Biochemist: The target is a fungal ATP phosphoribosyltransferase, possibly a single domain of it: MSYKLIFYCPIKNTSNVLRGIFDKTTAGGIGNYTECYFKTKGVGSFKPSSEANPHIGEANKAEYVEEDKVELLTGGVDNTKKTVEVLKSVHPYEEVAYEVYRIEDF

The starting binder is a nanobody: QVQLVETGGGLVQAGGSLRLSCATSGFEVQYFITGWYRQAPGKERELVASIYNEDNIEYADSVKGRFTISRDNAKNTISLEMNSLKPDDTAVYYCNIEKDPGGRGDNWGQGTQVTVSS

A model of the two together, with the target as the first chain:
Amino acid sequence: MSYKLIFYCPIKNTSNVLRGIFDKTTAGGIGNYTECYFKTKGVGSFKPSSEANPHIGEANKAEYVEEDKVELLTGGVDNTKKTVEVLKSVHPYEEVAYEVYRIEDF
Amino acid sequence: QVQLVETGGGLVQAGGSLRLSCATSGFEVQYFITGWYRQAPGKERELVASIYNEDNIEYADSVKGRFTISRDNAKNTISLEMNSLKPDDTAVYYCNIEKDPGGRGDNWGQGTQVTVSS
């Protein structure tokens, strides 16, 4: 059973985040290859609510950040849970944008 | 909780050397962008040196060739070796682990005073 993990982070942080994931997990394995991933450069957007204590920008003002959308495969449920845990521990954001999809075996 | 403690400042004569140390906890420094900043009286805080990763280190032009930033991943510390110090280097020096917005505020500690006499 395999999953696809997709996460977003500022482009300046991508290599560090991936290094943490690969140092601590087996995520990104495809056959005899390790540390496999794909990334797409884009622009992330967010607007801190009036409840936020923004580090950058001001509450209720949209902010834009150059980000990578990073995709990689994970193994079973436990491997995926560990990978998400590691992602959160090395990601610069306190609230991490990520998604997990189950992969069918056709 | 992230904590940062700067040490190693002091009074030194021009041309002298100092080594600053930053003890960190709450994060593994090797996976984050880390750096040293300084603030002189009446001036804005400025970047002195930054480690993006093992292969990408940035220095302010005013310190390039004189200062060396490094980190010890096992001890979770960031260091700044300062050589050929000038009176213009007099400032409070701060370390920081760059954390982006997401509900987290910056926590600048007290820093460590470096005073360079002529």
């Amino acid at each position: 059973m395999s999953y696809k993990l997709i996460f977003y982070c500022p482009i300046k942080n991508t290599s560090n985040v991936l290094r943490g994931i690969f140092d601590k997990t087996t995520a990104g394995g495809i056959g005899n290859y390790t540390e496999c991933y794909f990334k797409t450069k884009g622009v992330g957007s967010f607007k801190p609510s009036s409840e936020a204590n923004p580090h950058i920008g001001e509450a209720n003002k949209a902010e834009y950040v150059e980000e990578d959308k990073v995709e990689l495969l994970t193994g079973g449920v436990d491997n995926t849970k560990k990978t998400v845990e590691v992602l959160k521990s090395v990601h610069p954001y306190e609230e991490v944008a990520y998604e997990v999809y189950r992969i069918e075996d056709f | 909780q992230v904590q940062l403690v700067e040490t190693g400042g002091g009074l030194v004569q021009a041309g002298g050397s100092l080594r600053l140390s930053c003890a960190t906890s709450g994060f593994e420094v090797q996976y984050f962008i880390t750096g040293w900043y300084r603030q002189a009286p009446g001036k804005e805080r400025e970047l002195v040196a930054s480690i993006y990763n093992e292969d990408n280190i940035e220095y302010a032009d005013s310190v390039k060739g004189r200062f060396t930033i490094s980190r010890d991943n096992a001890k979770n510390t960031i260091s700044l070796e300062m050589n050929s110090l000038k009176p213009d280097d007099t400032a409070v020096y701060y370390c920081n682990i760059e954390k982006d917005p997401g509900g987290r505020g910056d926590n600048w500690g007290q820093g460590t005073q470096v005073t360079v006499s002529s």

Where do they meet?

Structural biologist: Mostly along target helices and nearby loops. Numbering is sequential along each chain, with no antibody scheme. In the binder's CDR1, E28 forms a salt bridge with target K24, and Y31 lies against target R19, G20, D23, K24 and V90, hydrogen-bonding to D23. Binder F32 rests on target V90. Binder I33, Y52 and E98 gather around target K12, while CDR3 also reaches target F46 and H55. All structures and binding changes here are computed, with no measurement to confirm them.

Biochemist: True or false: relative to the starting nanobody, D100N/G103F would favor binding.

Structural biologist: False; it is predicted to disfavor binding greatly. Both CDR3 positions originally only graze the target. The variant adopts a different pose, with binder N100 against target G29 and I30 and hydrogen-bonded to the backbone of target G31. Either edit could be responsible.

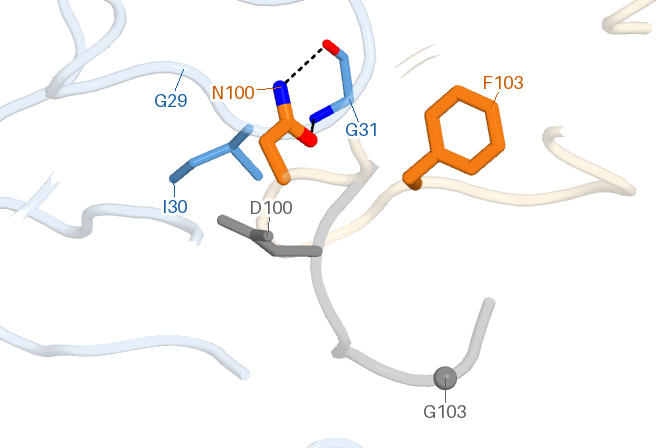
D100N/G103F near target G29, I30 and G31, with the old binder overlaid on the new pose; old side chains are gray, new ones orange and target residues blue. Here and below, any dashes link polar atoms that lie close in one sampled model; some don't hold up in repeat predictions, and the text doesn't count them.

Biochemist: With F32H/P101E, is binding tightened or loosened?

Structural biologist: Seemingly neither, in the model. Histidine keeps the contact with target V90, so another flat ring may serve at binder position 32. Position 101 leaves target F46, while binder K99 gains a hydrogen bond to the backbone of target S89. The parent sequence, meaning the best so far, changes only when a variant improves on it.

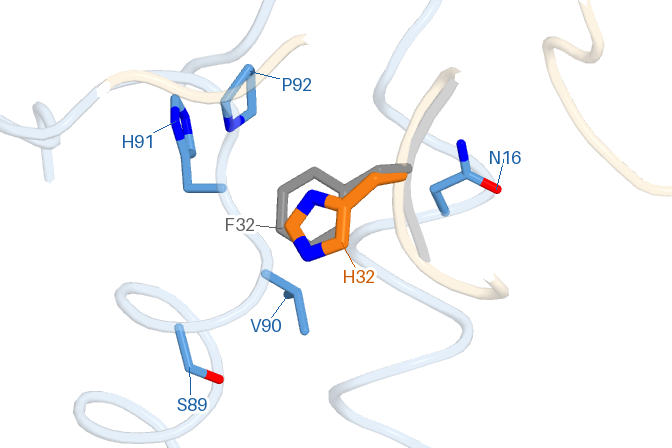
F32H beside target S89, V90, H91 and P92.

Biochemist: After Q30T/P101Y, does the nanobody bind more or less avidly?

Structural biologist: Apparently neither; predicted binding looks unchanged. Binder position 30 skims target N16 either way. The tyrosine keeps proline's contact with target F46 and adds target I56 and Y93, but the wider contact brings no evident benefit.

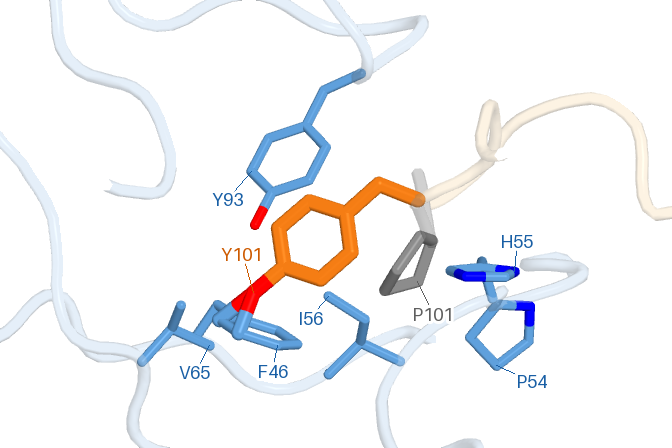
P101Y among target F46, I56 and Y93.

Biochemist: Does I33L/N53K make this a better binder?

Structural biologist: No, a far worse one, by prediction. In the parent sequence, I33 sits against target K12, and binder N53 lies near target S15 and N16. The variant cannot be placed reliably. Altered branching or added positive charge near that lysine might be the cause.

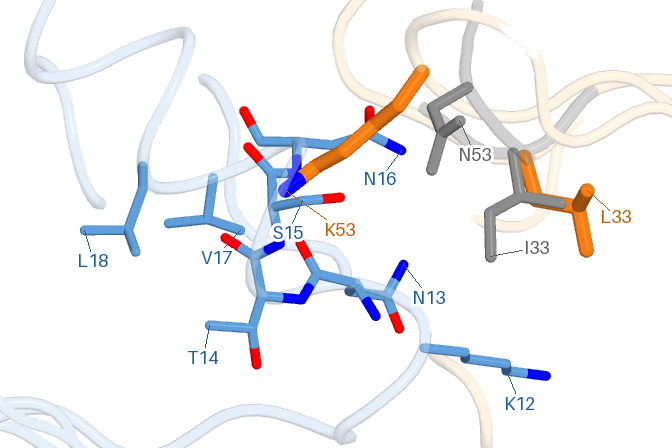
I33L/N53K overlaid on the earlier pose, near target K12, S15 and N16.

Biochemist: Is Y31L/G103E likely to gain or lose affinity?

Structural biologist: It is predicted to lose a great deal, and no dependable pose emerges. Leucine lacks the ring that binder Y31 spreads across the target helix and cannot make its side-chain hydrogen bonds. Glutamate at 103 might also be repelled by target E94.

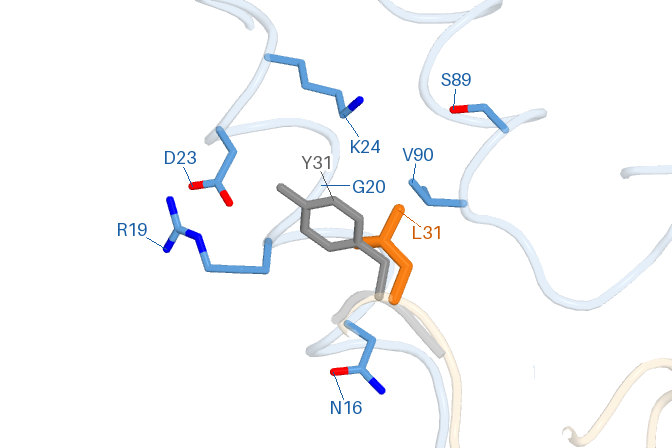
Y31L overlaid on the earlier pose, against target R19, G20, D23 and K24.

Biochemist: Compare Y31M/G103V with the parent sequence: which binds more tightly?

Structural biologist: The parent sequence, by a wide computed margin. The variant's placement is uncertain. Flexible methionine may be a poor substitute for tyrosine's flat face and bond to target D23, though valine could also restrict CDR3 where glycine brushes target E94.

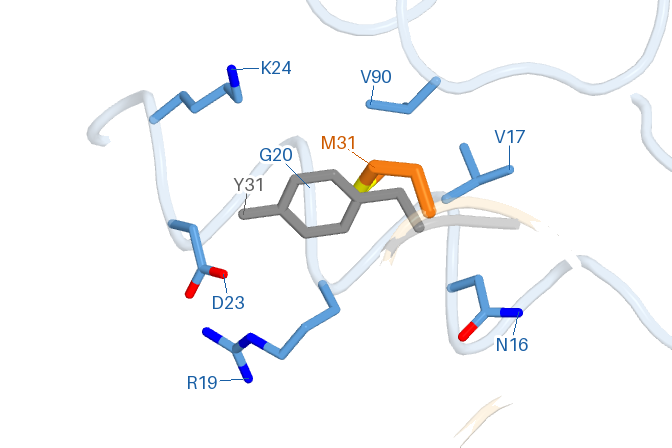
Y31M overlaid on the earlier pose, near target G20, D23 and V90.

Biochemist: True or false: G102T/G103R would favor binding.

Structural biologist: True, according to the prediction. The two glycines make only glancing contact with target E94. Now binder R103 lies against target H55, while T102 just reaches target N53. The long arginine plausibly gives the loop more purchase, although neither edit is tested alone. Both enter the parent sequence.

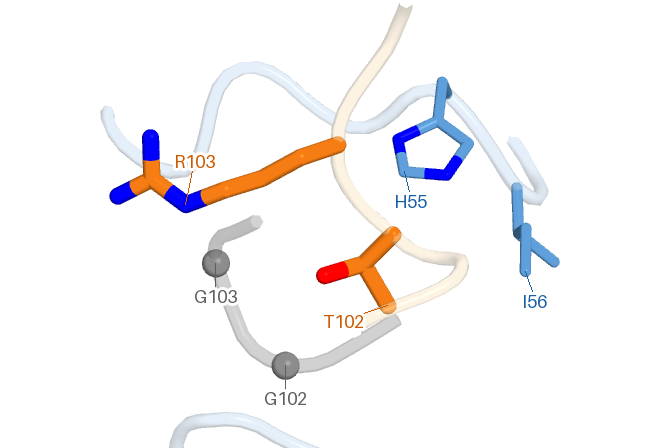
G102T/G103R near target H55 and I56, with the old binder overlaid on the new pose.

Biochemist: With Y31G/Y52N, is binding tightened or loosened?

Structural biologist: Greatly loosened, by the look of the model, which finds no trustworthy pose. Two aromatic rings go at once: binder Y31 from the patch around target G20, and binder Y52 from target K12. Their contributions cannot be separated here.

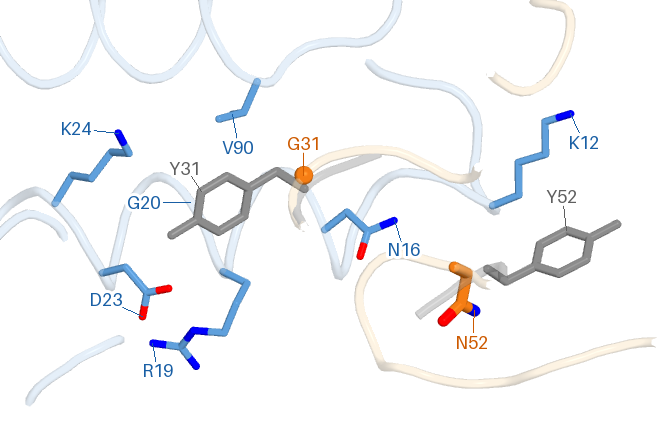
Y31G/Y52N overlaid on the earlier pose, with target K12, N16, G20 and D23.

Biochemist: After I33L/R104Y, does it bind more or less avidly?

Structural biologist: Much less avidly, the prediction suggests. Leucine still meets target K12, while position 104 loses its faint contact with target H55. Binder Y52 trades a hydrogen bond with target N16 for one to the backbone of target K12. These modest changes don't explain so large a drop.

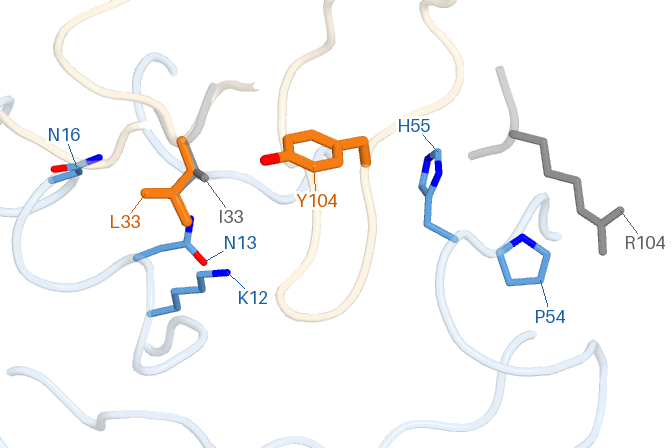
I33L/R104Y with target K12, N16 and H55.

Biochemist: Does Y31S/F32N make it a better binder?

Structural biologist: No, it is expected to be far worse, and its pose is unresolved. The neighboring binder rings both lean on target V90. Small polar replacements probably leave that nonpolar surface poorly covered.

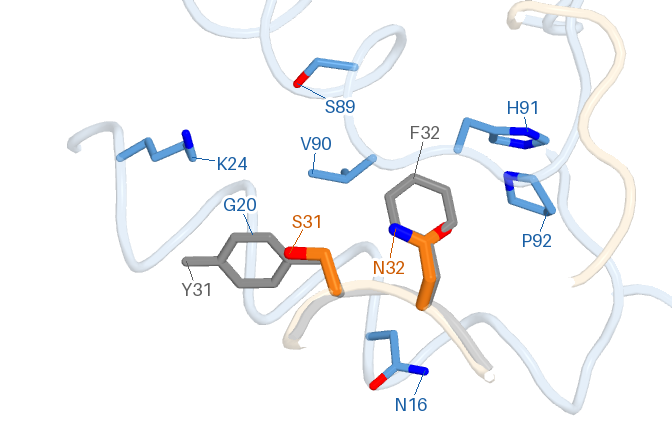
Y31S/F32N overlaid on the earlier pose, near target G20, K24 and V90.

Biochemist: Assess whether F32W/R104N is likely to gain or lose affinity.

Structural biologist: Likely to lose it, as modelled. Tryptophan extends from target V90 to H91 and P92, binder N104 hydrogen-bonds to target H55, which the arginine only skims, and binder R103 gains contact with target E94. The contacts look richer, so they don't account for the loss.

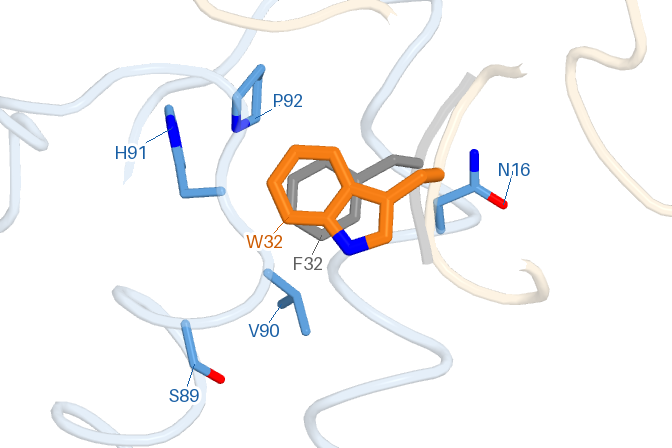
F32W beside target V90, H91 and P92.

Biochemist: Which binds more tightly, Y52V/N53D or the parent sequence?

Structural biologist: The variant, by prediction, so both CDR2 edits carry forward. Valine gives up tyrosine's packing against target K12 but keeps the backbone hydrogen bond to target N16. Aspartate, like the asparagine it replaces, hydrogen-bonds to target S15. Its negative charge may suit the neighborhood of target K12, but the contacts alone don't explain the gain.

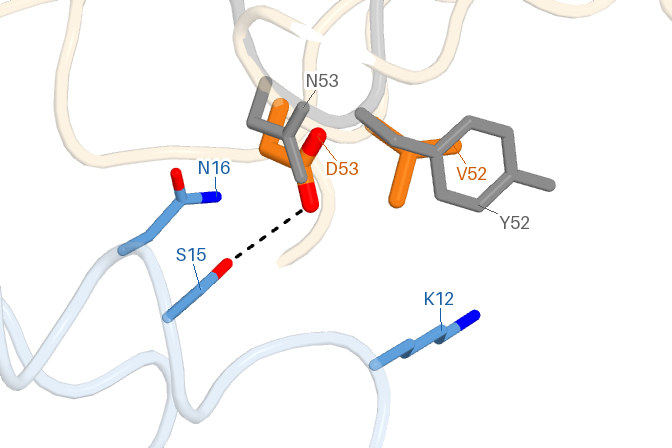
Y52V/N53D beside target K12, S15 and N16.

Biochemist: True or false: F32K/K99N would favor binding.

Structural biologist: False; computed binding falls steeply, with no credible pose. Binder K99 has only slight contact with target P92, whereas F32 covers target V90. Putting a charge against that valine is the more obvious suspect, though unproven.

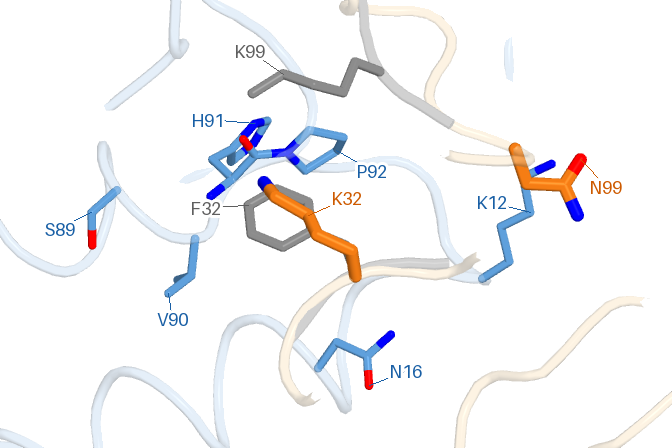
F32K/K99N overlaid on the earlier pose, near target V90 and P92.

Biochemist: With I33R/T102E, is binding tightened or loosened?

Structural biologist: Severely loosened, in the prediction, and the nanobody has no settled position. Arginine would put positive charge where isoleucine touches target K12. Glutamate would put negative charge where binder T102 now meets the nonpolar ring of target F46. Either could hurt.

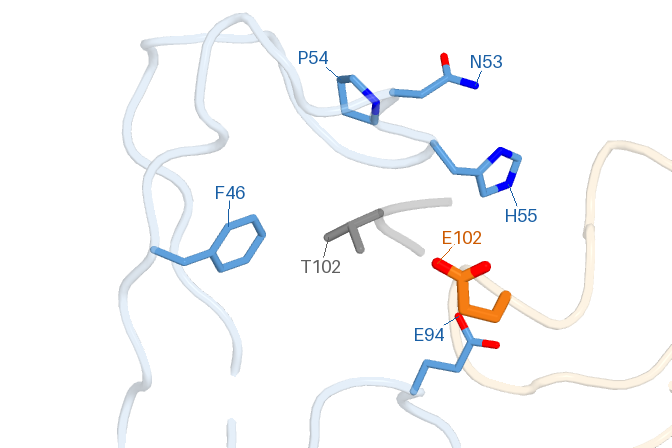
T102E overlaid on the earlier pose, near target F46, H55 and E94.

Biochemist: After D100N/R103G, is binding more or less avid?

Structural biologist: Less avid, it seems from the model. In the current parent sequence, R103 forms a salt bridge with target E94, which glycine cannot supply. Binder N100 stays against target Y93 but loses the main-chain hydrogen bond that D100 shares with target P92. Both losses may contribute.

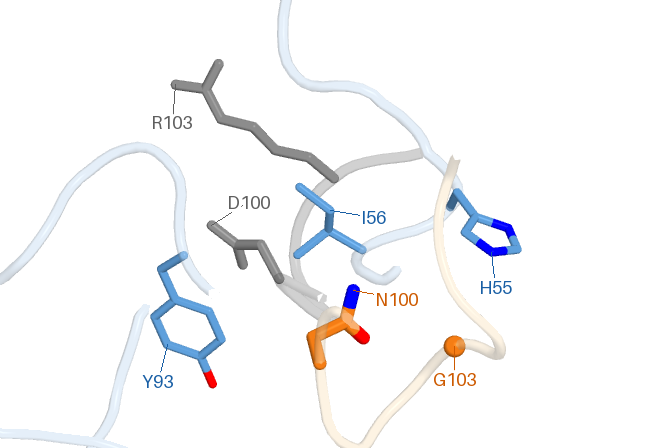
D100N/R103G near target H55, I56 and Y93, with the old binder overlaid on the new pose.

Biochemist: Does E28G/F32K make a better binder?

Structural biologist: No, a much worse one, as computed. Glycine removes the salt bridge to target K24, and lysine leaves target V90, only brushing H91 and P92. The pose shifts, and binder Y31 loses target R19, G20 and its bond to D23. This suggests that its CDR1 neighbors help hold it in place.

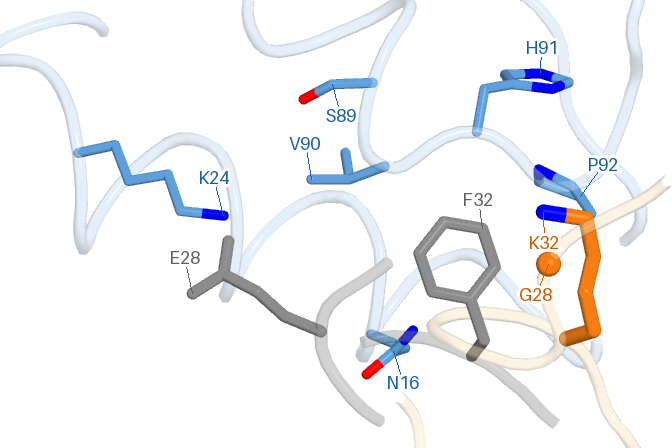
E28G/F32K with target K24, V90, H91 and P92.

Biochemist: Is P101T/T102G likely to gain or lose affinity?

Structural biologist: Likely to gain, the model says, and this becomes the parent sequence. Binder position 101 gives up target I56 and Y93, and position 102 trades target F46 for a backbone hydrogen bond to target N53. Meanwhile, unedited binder D100 gains packing against target P54 and hydrogen bonds with target H55. Removing proline and restoring glycine may let the loop seat that aspartate better.

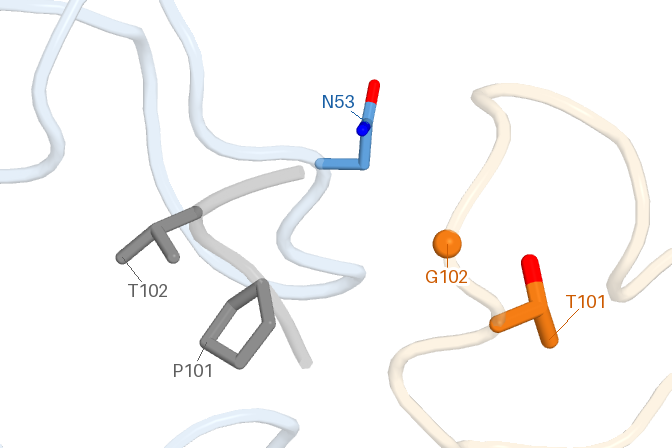
P101T/T102G beside target N53, with the old binder overlaid on the new pose.

Biochemist: Compare D100Q/R104F with the parent sequence: which binds more tightly?

Structural biologist: The parent sequence is predicted to. Glutamine keeps target P92, Y93 and E94 but loses P54 and H55. Binder F104 makes no lasting contact, where arginine grazes the target loop. Binder G102 switches its hydrogen bond from target N53 to E94, and K99 gains one to target H91. Removing the negative charge beside target E94 apparently doesn't make up for the losses.

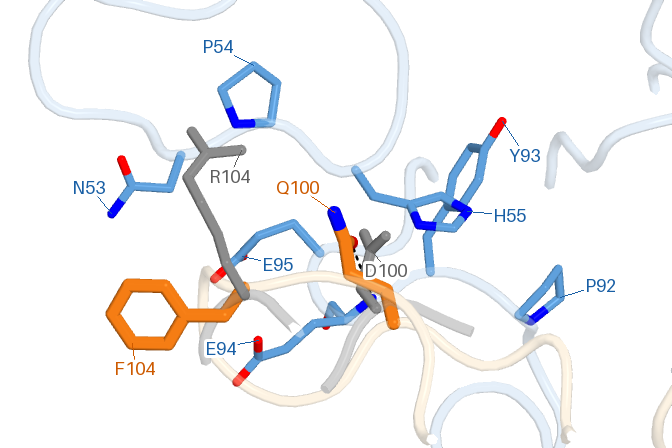
D100Q/R104F with target P54, H55, P92, Y93 and E94.

Biochemist: True or false: E28Y/R104Y would favor binding.

Structural biologist: False; it is expected to disfavor binding. Binder Y28 touches target K24 but cannot replace the salt bridge. Y104 finds no stable partner, and binder D100 loses target P54 and some bonding to H55. Despite its slight contacts, binder R104 may help shape the loop.

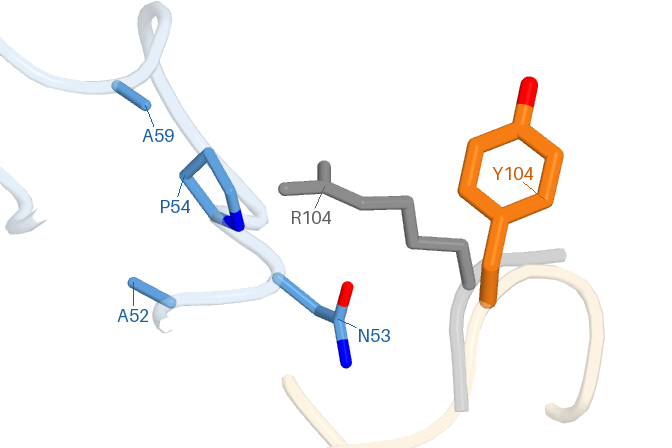
R104Y near target A52, N53, P54 and A59.

Biochemist: Which design comes out best overall?

Structural biologist: The one carrying Y52V/N53D/P101T/G103R, with position 102 back at glycine. It is predicted to bind far better than the start, with a confidently modelled interface. Its sequence is: QVQLVETGGGLVQAGGSLRLSCATSGFEVQYFITGWYRQAPGKERELVASIVDEDNIEYADSVKGRFTISRDNAKNTISLEMNSLKPDDTAVYYCNIEKDTGRRGDNWGQGTQVTVSS

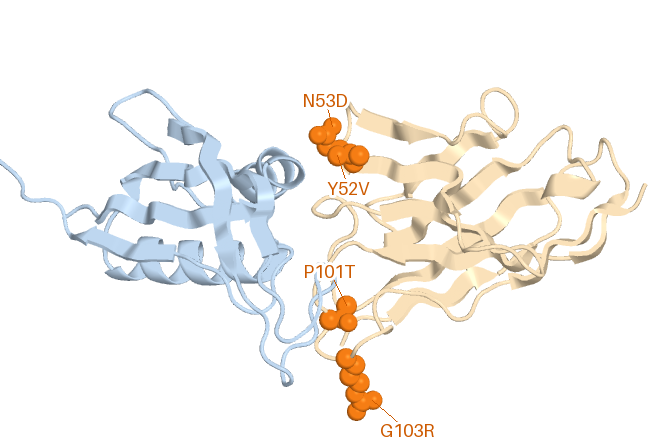
The whole final complex, with the target pale blue, the binder pale orange and side chains that differ from the start as orange spheres.

Biochemist: So what does this target want from a binder?

Structural biologist: The predictions favor keeping CDR1's contacts: an acid at 28 for target K24, tyrosine at 31 across the helix around target D23, a modest ring at 32 on target V90, and isoleucine at 33 against target K12, which also pairs with binder E98. In CDR2, they favor valine at 52 together with aspartate at 53, bonding to target N16 and S15.

In CDR3, they favor aspartate at 100 bridging the target loops around H55 and Y93, followed by threonine, glycine and the arginines at 103 and 104. Variants that replace binder Y31, I33, D100 or R104, remove the acid at 28, or put lysine at 32 all fare worse in the models, so those edits look best avoided, though paired edits leave individual blame uncertain. Adding bulky rings for extra contact brings no predicted gain in these variants.